# A two-helix minibinder against a Paenibacillus DUF4352 protein

A methionine on a target loop lay at the centre of this site, approached by both helices of a 63-residue minibinder. The target was a DUF4352 domain-containing protein from Paenibacillus, possibly just one domain of it. The structures and binding effects described here, however believable, were computed and not measured.

Target sequence: MDAAGETVKEEPSKEAATEPAKEEPKEVSNKPGEKFTLGDWEVVLDSFEFDQKVSADMFSSSADEGNKFLILNYTVTNNGKEAKDFTSIIGGVSMKAIFKEEYEYNYTVTMIDGDLGTGSIKPLATKSGFVVIEVPDSVADSKESLVVKLEDKDKAQITLR

Starting binder: SLELLQAIRDGARDALKDIQKAYFKFKKENPGDPSLPEIVELVDEIAEEIYDFFEYAYEELSQ

A model of the two together, with the target as the first chain:
Amino acid sequence: MDAAGETVKEEPSKEAATEPAKEEPKEVSNKPGEKFTLGDWEVVLDSFEFDQKVSADMFSSSADEGNKFLILNYTVTNNGKEAKDFTSIIGGVSMKAIFKEEYEYNYTVTMIDGDLGTGSIKPLATKSGFVVIEVPDSVADSKESLVVKLEDKDKAQITLR
Amino acid sequence: SLELLQAIRDGARDALKDIQKAYFKFKKENPGDPSLPEIVELVDEIAEEIYDFFEYAYEELSQ
């Protein structure tokens, strides 16, 4: 008769219960203009707008017909020890727009000067630029909720409306 | 011509967008796949070369 010595080893502690609330805190969402940290980044969304295209100098990129670009204008500081892109093409900060808590849209590359998917940012350097997320016109023109979720070493989000 | 450079850049951008879509789909379907870091590294290398080309081309046309 073992005072459950063996079962103690299997303690019901396979519980996710030990950390159920770690992802349950009241969601703290940032607002445009608020500085927040994301991994080694310090981030501010300076402004956002919807437009059919982005342009710099002689070049432009346009959203597909029926879509618009959600243009997210950021100022970011690299507090890490190595140079890195903010979003990069795929290897940087993951960024999605979440519409009505249900539909998600990934960022897209534009290859326009100022796109934060290009160009390394040196340690301790700050850069201003943009990231775009292509969404249908119906999403752009809606008043329903729209949140930007960012992920790198940790997670953050910004409530747009 | 600048129009030609724009057309080539548009083609390169569209290719990179297709690569992004494929990666986002693969990662969503295979979030723990051990090949993801290597794919990211290879894609970033290709993208950097594409950006360097257009940076060079812009300088040549602005001279």

The central methionine was the target's M111. To one side lay its M58 and F59, and to the other its I89 and I90. Every mutation below was made in the binder and compared with the reference, meaning the best design so far, beginning with the starting sequence.

## 1. Y58K

The first mutation was Y58K, and it was predicted to help binding. On helix 2, Y58 had rested against the target's F59. The lysine kept that contact, added M58 and formed salt bridges with the target's D57 and D113, although the binder's K17 lost its bridge to E134. Lysine probably suited this spot because its carbon chain could lie along nonpolar residues while its charge reached the aspartates. This variant became the reference.

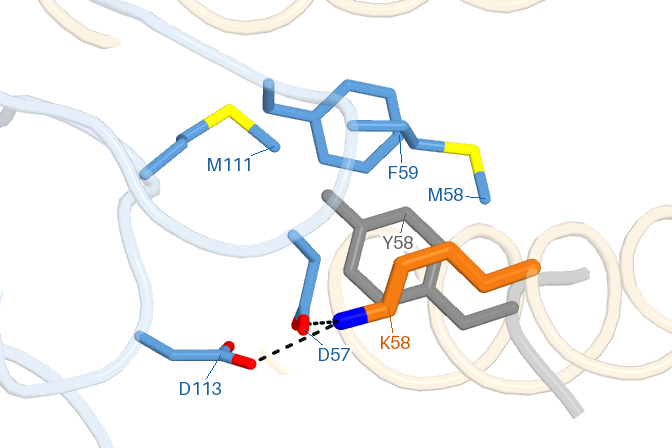
Y58K beside target D57, M58, F59, M111 and D113, with the old side chain gray, the new one orange and target residues blue. These views use one predicted model apiece and draw its polar contacts as dashes; only those that persist from model to model count as bonds in the text.

## 2. Q6F

In predicted binding, the Q6F variant was impaired. Q6, on helix 1, had touched the target's F59 and hydrogen-bonded to the backbone of M58. Phenylalanine touched both residues but could not make that bond, and the binder's L2 lost contact with M58. The added nonpolar surface apparently did not repay these losses, and the mutation was dropped.

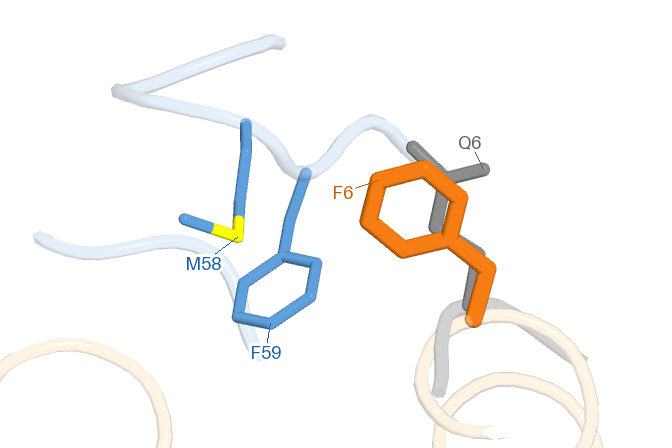
Q6F with target M58 and F59.

## 3. Y23F

Y23F left the design about as good a binder in the prediction. Either ring at this helix 1 position lay against the target's I90, suggesting that the tyrosine hydroxyl contributed little. The reference kept Y23.

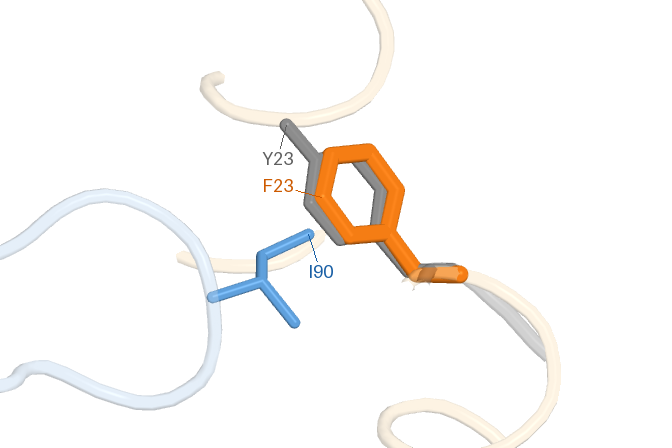
Y23F with target I90.

## 4. Y51R

Following Y51R, predicted binding was sharply reduced. Y51, on helix 2, had covered the target's M111 and T118. Arginine stayed against T118 and hydrogen-bonded to its backbone, but gave up M111. On the other helix, R9 lost its bonds to the target's S60 and S61. A flexible, charged side chain seemed a poor substitute for a ring beside the methionine, and it was not kept.

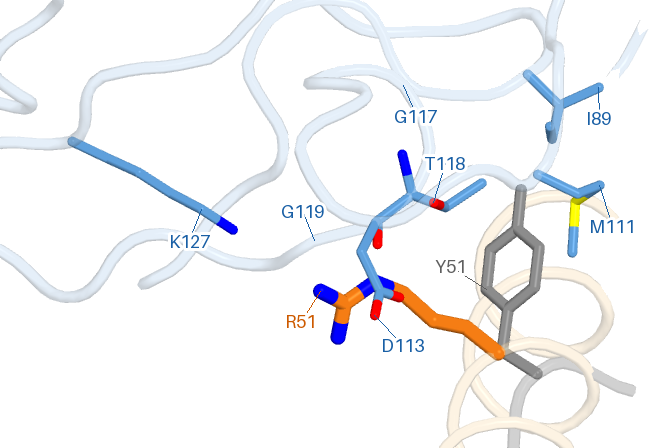
Y51R among target residues including I89, M111, D113 and T118.

## 5. Y51H

The computed outcome for Y51H, relative to the reference, was a loss. Histidine also retained the target's T118 while losing M111. Together with the arginine result, this suggested that position 51 needed enough nonpolar bulk to reach the methionine, which a smaller, more polar ring lacked. Y51 stayed.

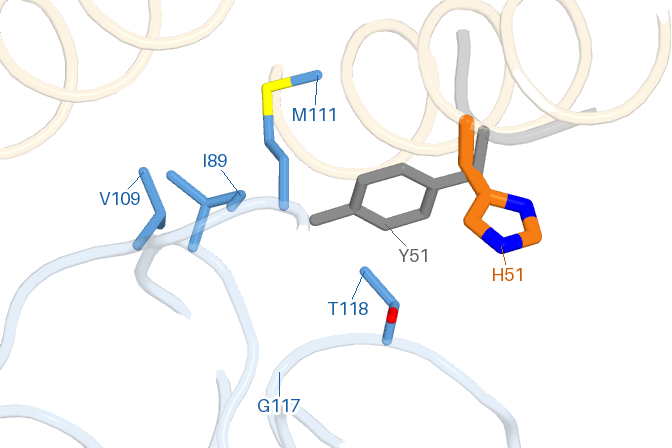
Y51H with target I89, V109, M111, G117 and T118.

## 6. R13K, Q20I and Y51M

Next came R13K, Q20I and Y51M, which together were predicted to hurt binding badly. The variant could not be placed reliably on the target, so its contacts were unknown. In the reference, R13 on helix 1 had hydrogen-bonded to the target's S61 and the backbone of S60, while Q20 had bonded to the backbone of I89 and V109. Lysine offers fewer hydrogen-bond donors than arginine, isoleucine's side chain offers none, and Y51M removed the ring beside M111. Any of these could have mattered, and all were discarded.

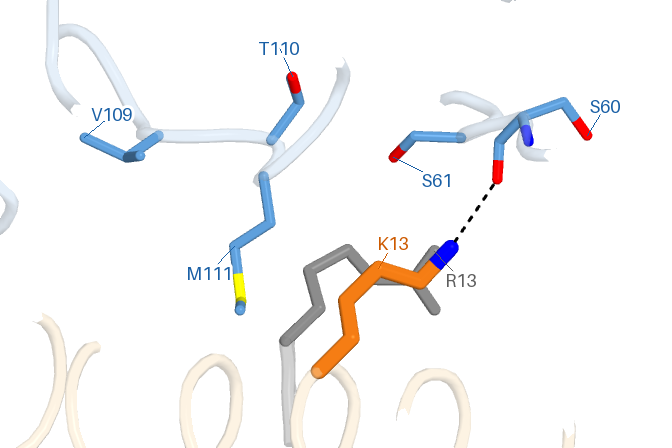
R13K with target S60, S61, V109, T110 and M111.

## 7. F24W and E48K

Binding-wise, the variant carrying F24W and E48K was essentially unchanged in the model. On helix 1, tryptophan met the same target residues as phenylalanine had, N106 and Y107. On helix 2, neither glutamate nor lysine at position 48 engaged the target consistently. The larger ring and reversed charge found no new partners, and neither was carried forward.

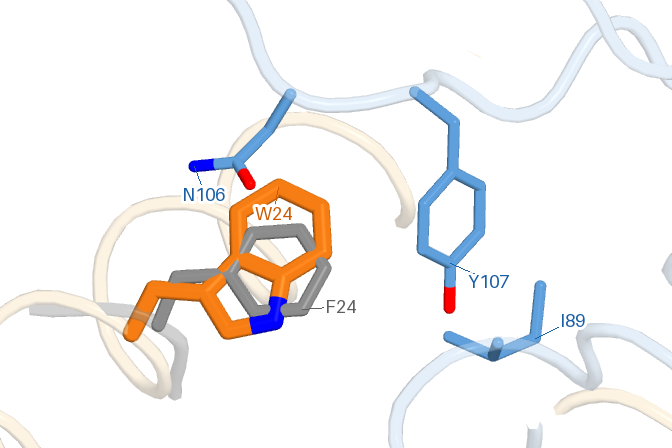
F24W with target I89, N106 and Y107.

## 8. L16I

L16I made for a weaker predicted binder. On helix 1, isoleucine kept leucine's contact with the target's M111 and added I89. Neighbouring contacts shifted: the binder's A12 lost M111 and R9 lost its bond to S61, while R13 gained a salt bridge with E134. These mixed changes did not clearly explain the result, though a side chain branched close to the backbone may have fitted the helix less well. L16 was retained.

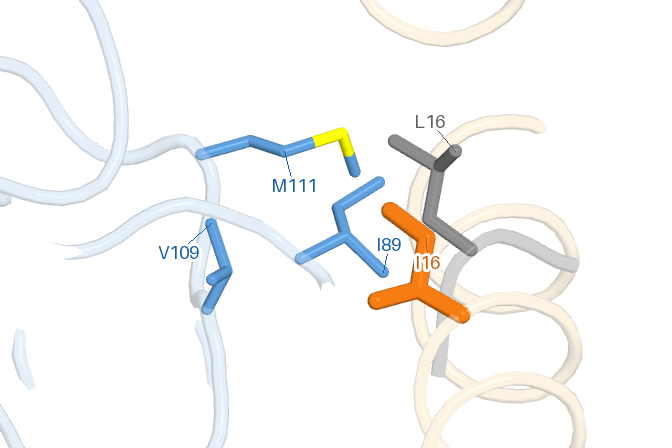
L16I with target I89, V109 and M111.

## 9. R9Y

With R9Y, binding was predicted to be reduced. From helix 1, R9 had lain against the target's F59 and M111 while hydrogen-bonding to S61 and the backbone of S60, T110 and M111. Tyrosine preserved the nonpolar contacts but, of those bonds, only the one to T110. A single hydroxyl presumably could not replace arginine's branched, donor-rich tip. The reference stood.

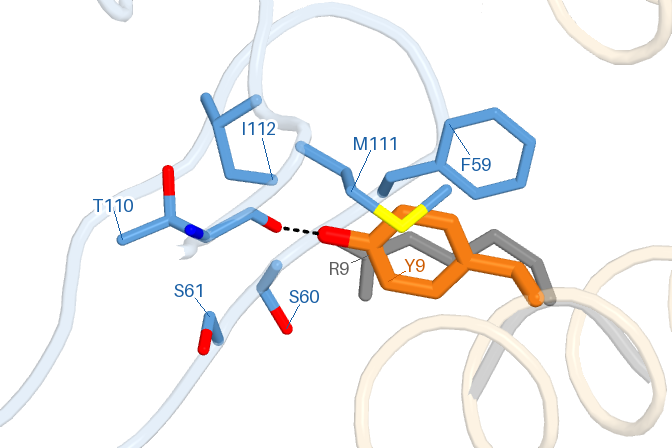
R9Y with target F59, S60, S61, T110, M111 and I112.

## 10. L5Y, R13K and Q20Y

Against the reference, the predicted outcome for L5Y, R13K and Q20Y was a large loss. No dependable arrangement of the complex emerged. All these positions were on helix 1, where L5 had touched the target's F59 and R13 and Q20 had supplied hydrogen bonds. As in trial 6, R13 and Q20 were replaced together, which hinted at their importance without separating their roles. The set was rejected.

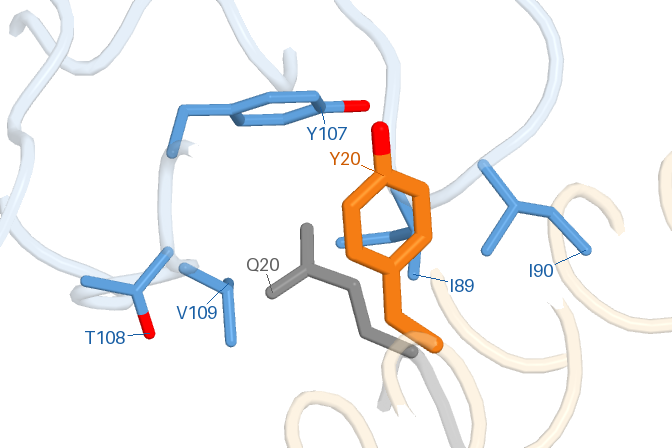
Q20Y, with the variant laid onto the earlier design's pose, near target I89, I90, Y107, T108 and V109.

## 11. V40I, Y51F and S62L

This trial combined V40I, Y51F and S62L, and they were predicted to help binding. All lay on helix 2. I40 stayed against the target's I90, though it lost valine's contact with G91. F51 kept M111 and T118 and also reached I89. L62 met the target's M58, where serine had made no lasting contact. Broader nonpolar coverage plausibly outweighed the loss of the binder's D44 bond to S88 and K58 bridge to D57, but no single mutation could be credited. All three entered the reference.

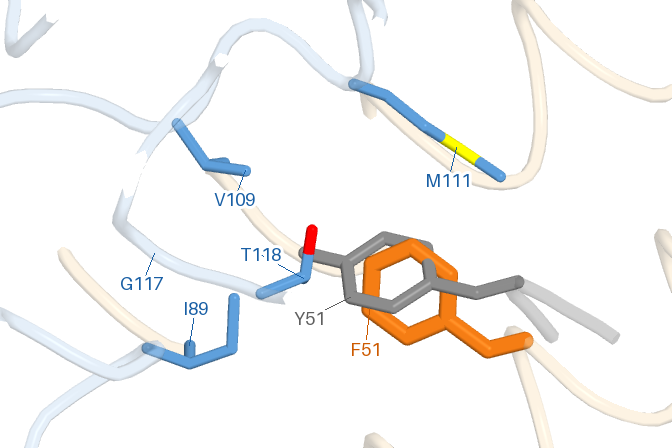
Y51F with target I89, V109, M111, G117 and T118.

## 12. Y23V and A47G

In modelled binding, the variant with Y23V and A47G was improved. Valine kept tyrosine's contact with the target's I90, so a ring seemed unnecessary there. On helix 2, A47 had rested against I89, whereas glycine only grazed I89 and T118. Elsewhere, the binder's F24 reached I90 and K17 formed a salt bridge with the target's D64. The smaller residues may have let the helices settle differently around the isoleucine loop, although the contacts did not establish this. The pair was carried into the reference.

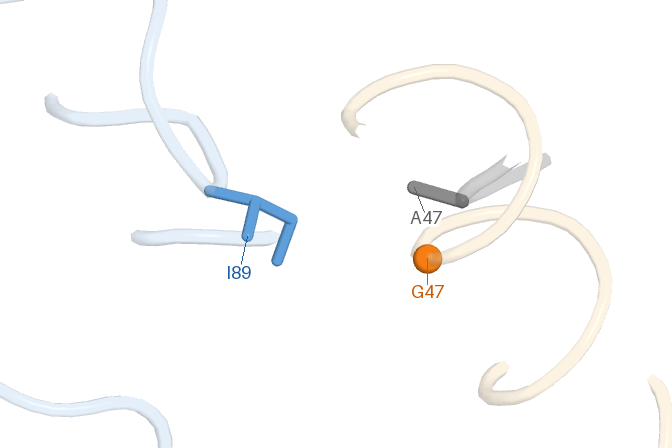
A47G with target I89.

## 13. L5R

L5R left the design a much weaker binder by prediction. Leucine had sat against the target's F59, but arginine found no stable partner. The binder's R9 also lost its bond to S61, and K17 its bridge to D64. Nonpolar contact with F59 probably helped seat this end of helix 1, and L5 was kept.

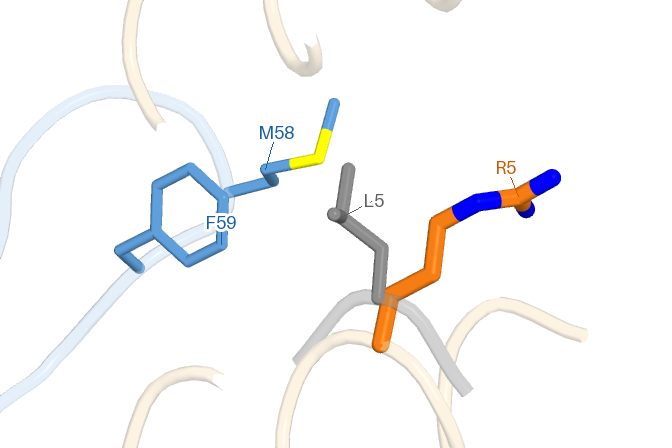
L5R with target M58 and F59.

## 14. V23P, F24Y and D44A

Following V23P, F24Y and D44A, computed binding fell steeply. The binder's placement was too uncertain to assign contacts. In the reference, V23 and F24 had both touched the target's I90, and D44 on helix 2 had hydrogen-bonded to the backbone of I89, I90 and G91. Proline could have distorted helix 1, and alanine could not make aspartate's bonds, but neither these effects nor that of the added hydroxyl was isolated. None was adopted.

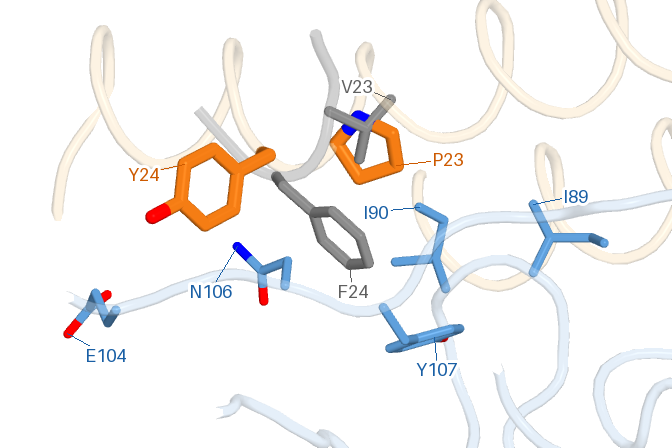
F24Y and V23P, with the variant laid onto the earlier design's pose, near target I89, I90, E104, N106 and Y107.

## 15. L5I, R9F and Q20Y

For L5I, R9F and Q20Y, the predicted outcome relative to the reference was a heavy loss. The model gave no trustworthy binding position. Phenylalanine could make none of R9's side-chain hydrogen bonds, and tyrosine replaced the Q20 amide that had bridged the target's I89 and V109. Losing these polar anchors was a plausible cause, consistent with trial 9, though the reshaped side chain beside F59 might have contributed. The reference was unchanged.

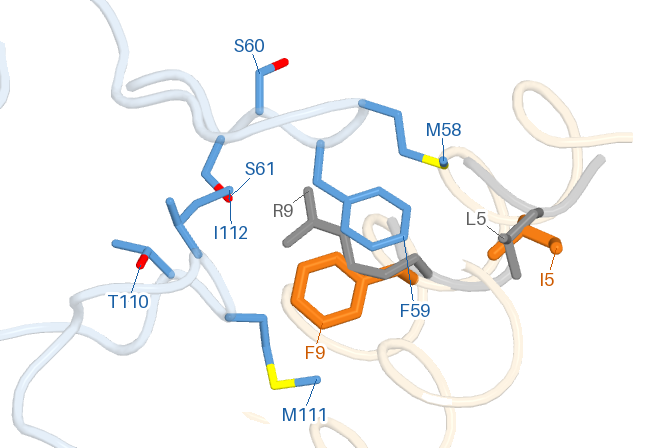
R9F and L5I, with the variant laid onto the earlier design's pose, near target M58, F59, S60, S61, T110, M111 and I112.

## 16. D44I, F51G and K58M

Then came D44I, F51G and K58M, together predicted to hurt binding severely. The complex had no well-defined geometry. Along helix 2, the mutations removed the carboxylate that had bound the target's I89–G91 backbone, the ring over M111 and the charge paired with D57. Their separate costs were unknown, and none was kept.

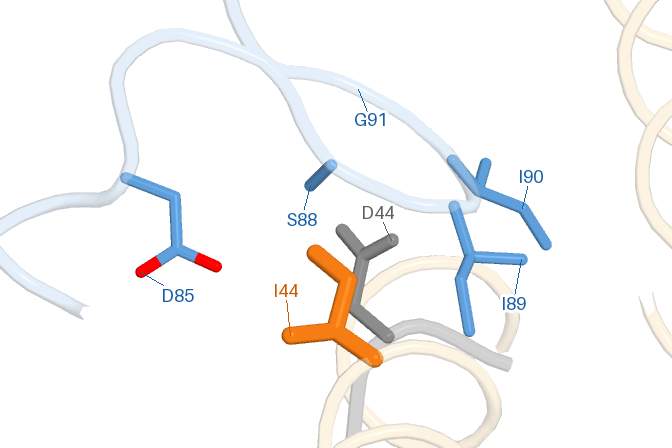
D44I with target D85, S88, I89, I90 and G91.

## The final design and what the target favored

The best design was the reference from trial 12, carrying Y23V, V40I, A47G, Y51F, Y58K and S62L. It was predicted to bind far better than the start, with a confidently modelled interface.

Final binder: SLELLQAIRDGARDALKDIQKAVFKFKKENPGDPSLPEIIELVDEIGEEIFDFFEYAKEELLQ

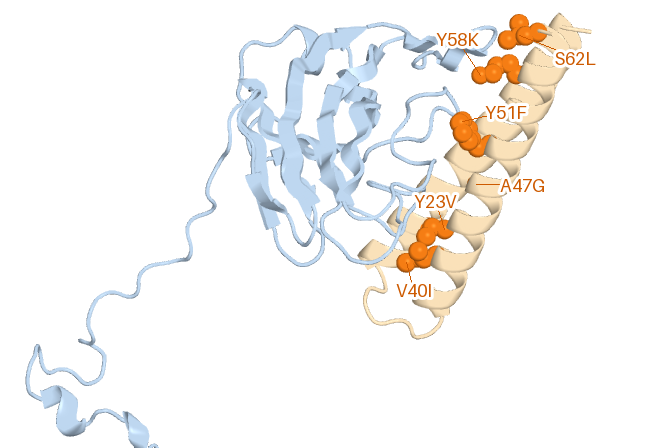
The final complex, with the target pale blue, the binder pale orange and side chains that differ from the start as orange spheres.

The predictions favored nonpolar cover over the target's hydrophobic residues. That meant leucine at binder position 5 against F59, leucine at 16 beside I89 and V109, and phenylalanine or tyrosine at 51 over M111. Positions 23, 24 and 40 surrounded I90, with some latitude in size at 23 and 24. V23, I40, G47, F51 and L62 were favored only as parts of combinations.

The predictions also favored polar side chains that could reach the target's backbone: glutamine at 6 for M58 and arginine at 9 for S60, T110 and M111. R13, Q20 and D44 appeared to be further hydrogen-bonding anchors, though they were only ever replaced alongside other residues. Lysine at 58 suited the acidic edge near D57.

The changes to avoid, by these predictions, were aromatic rings in place of the polar side chains at 6 and 9, arginine at 5, isoleucine at 16, and arginine or histidine at 51.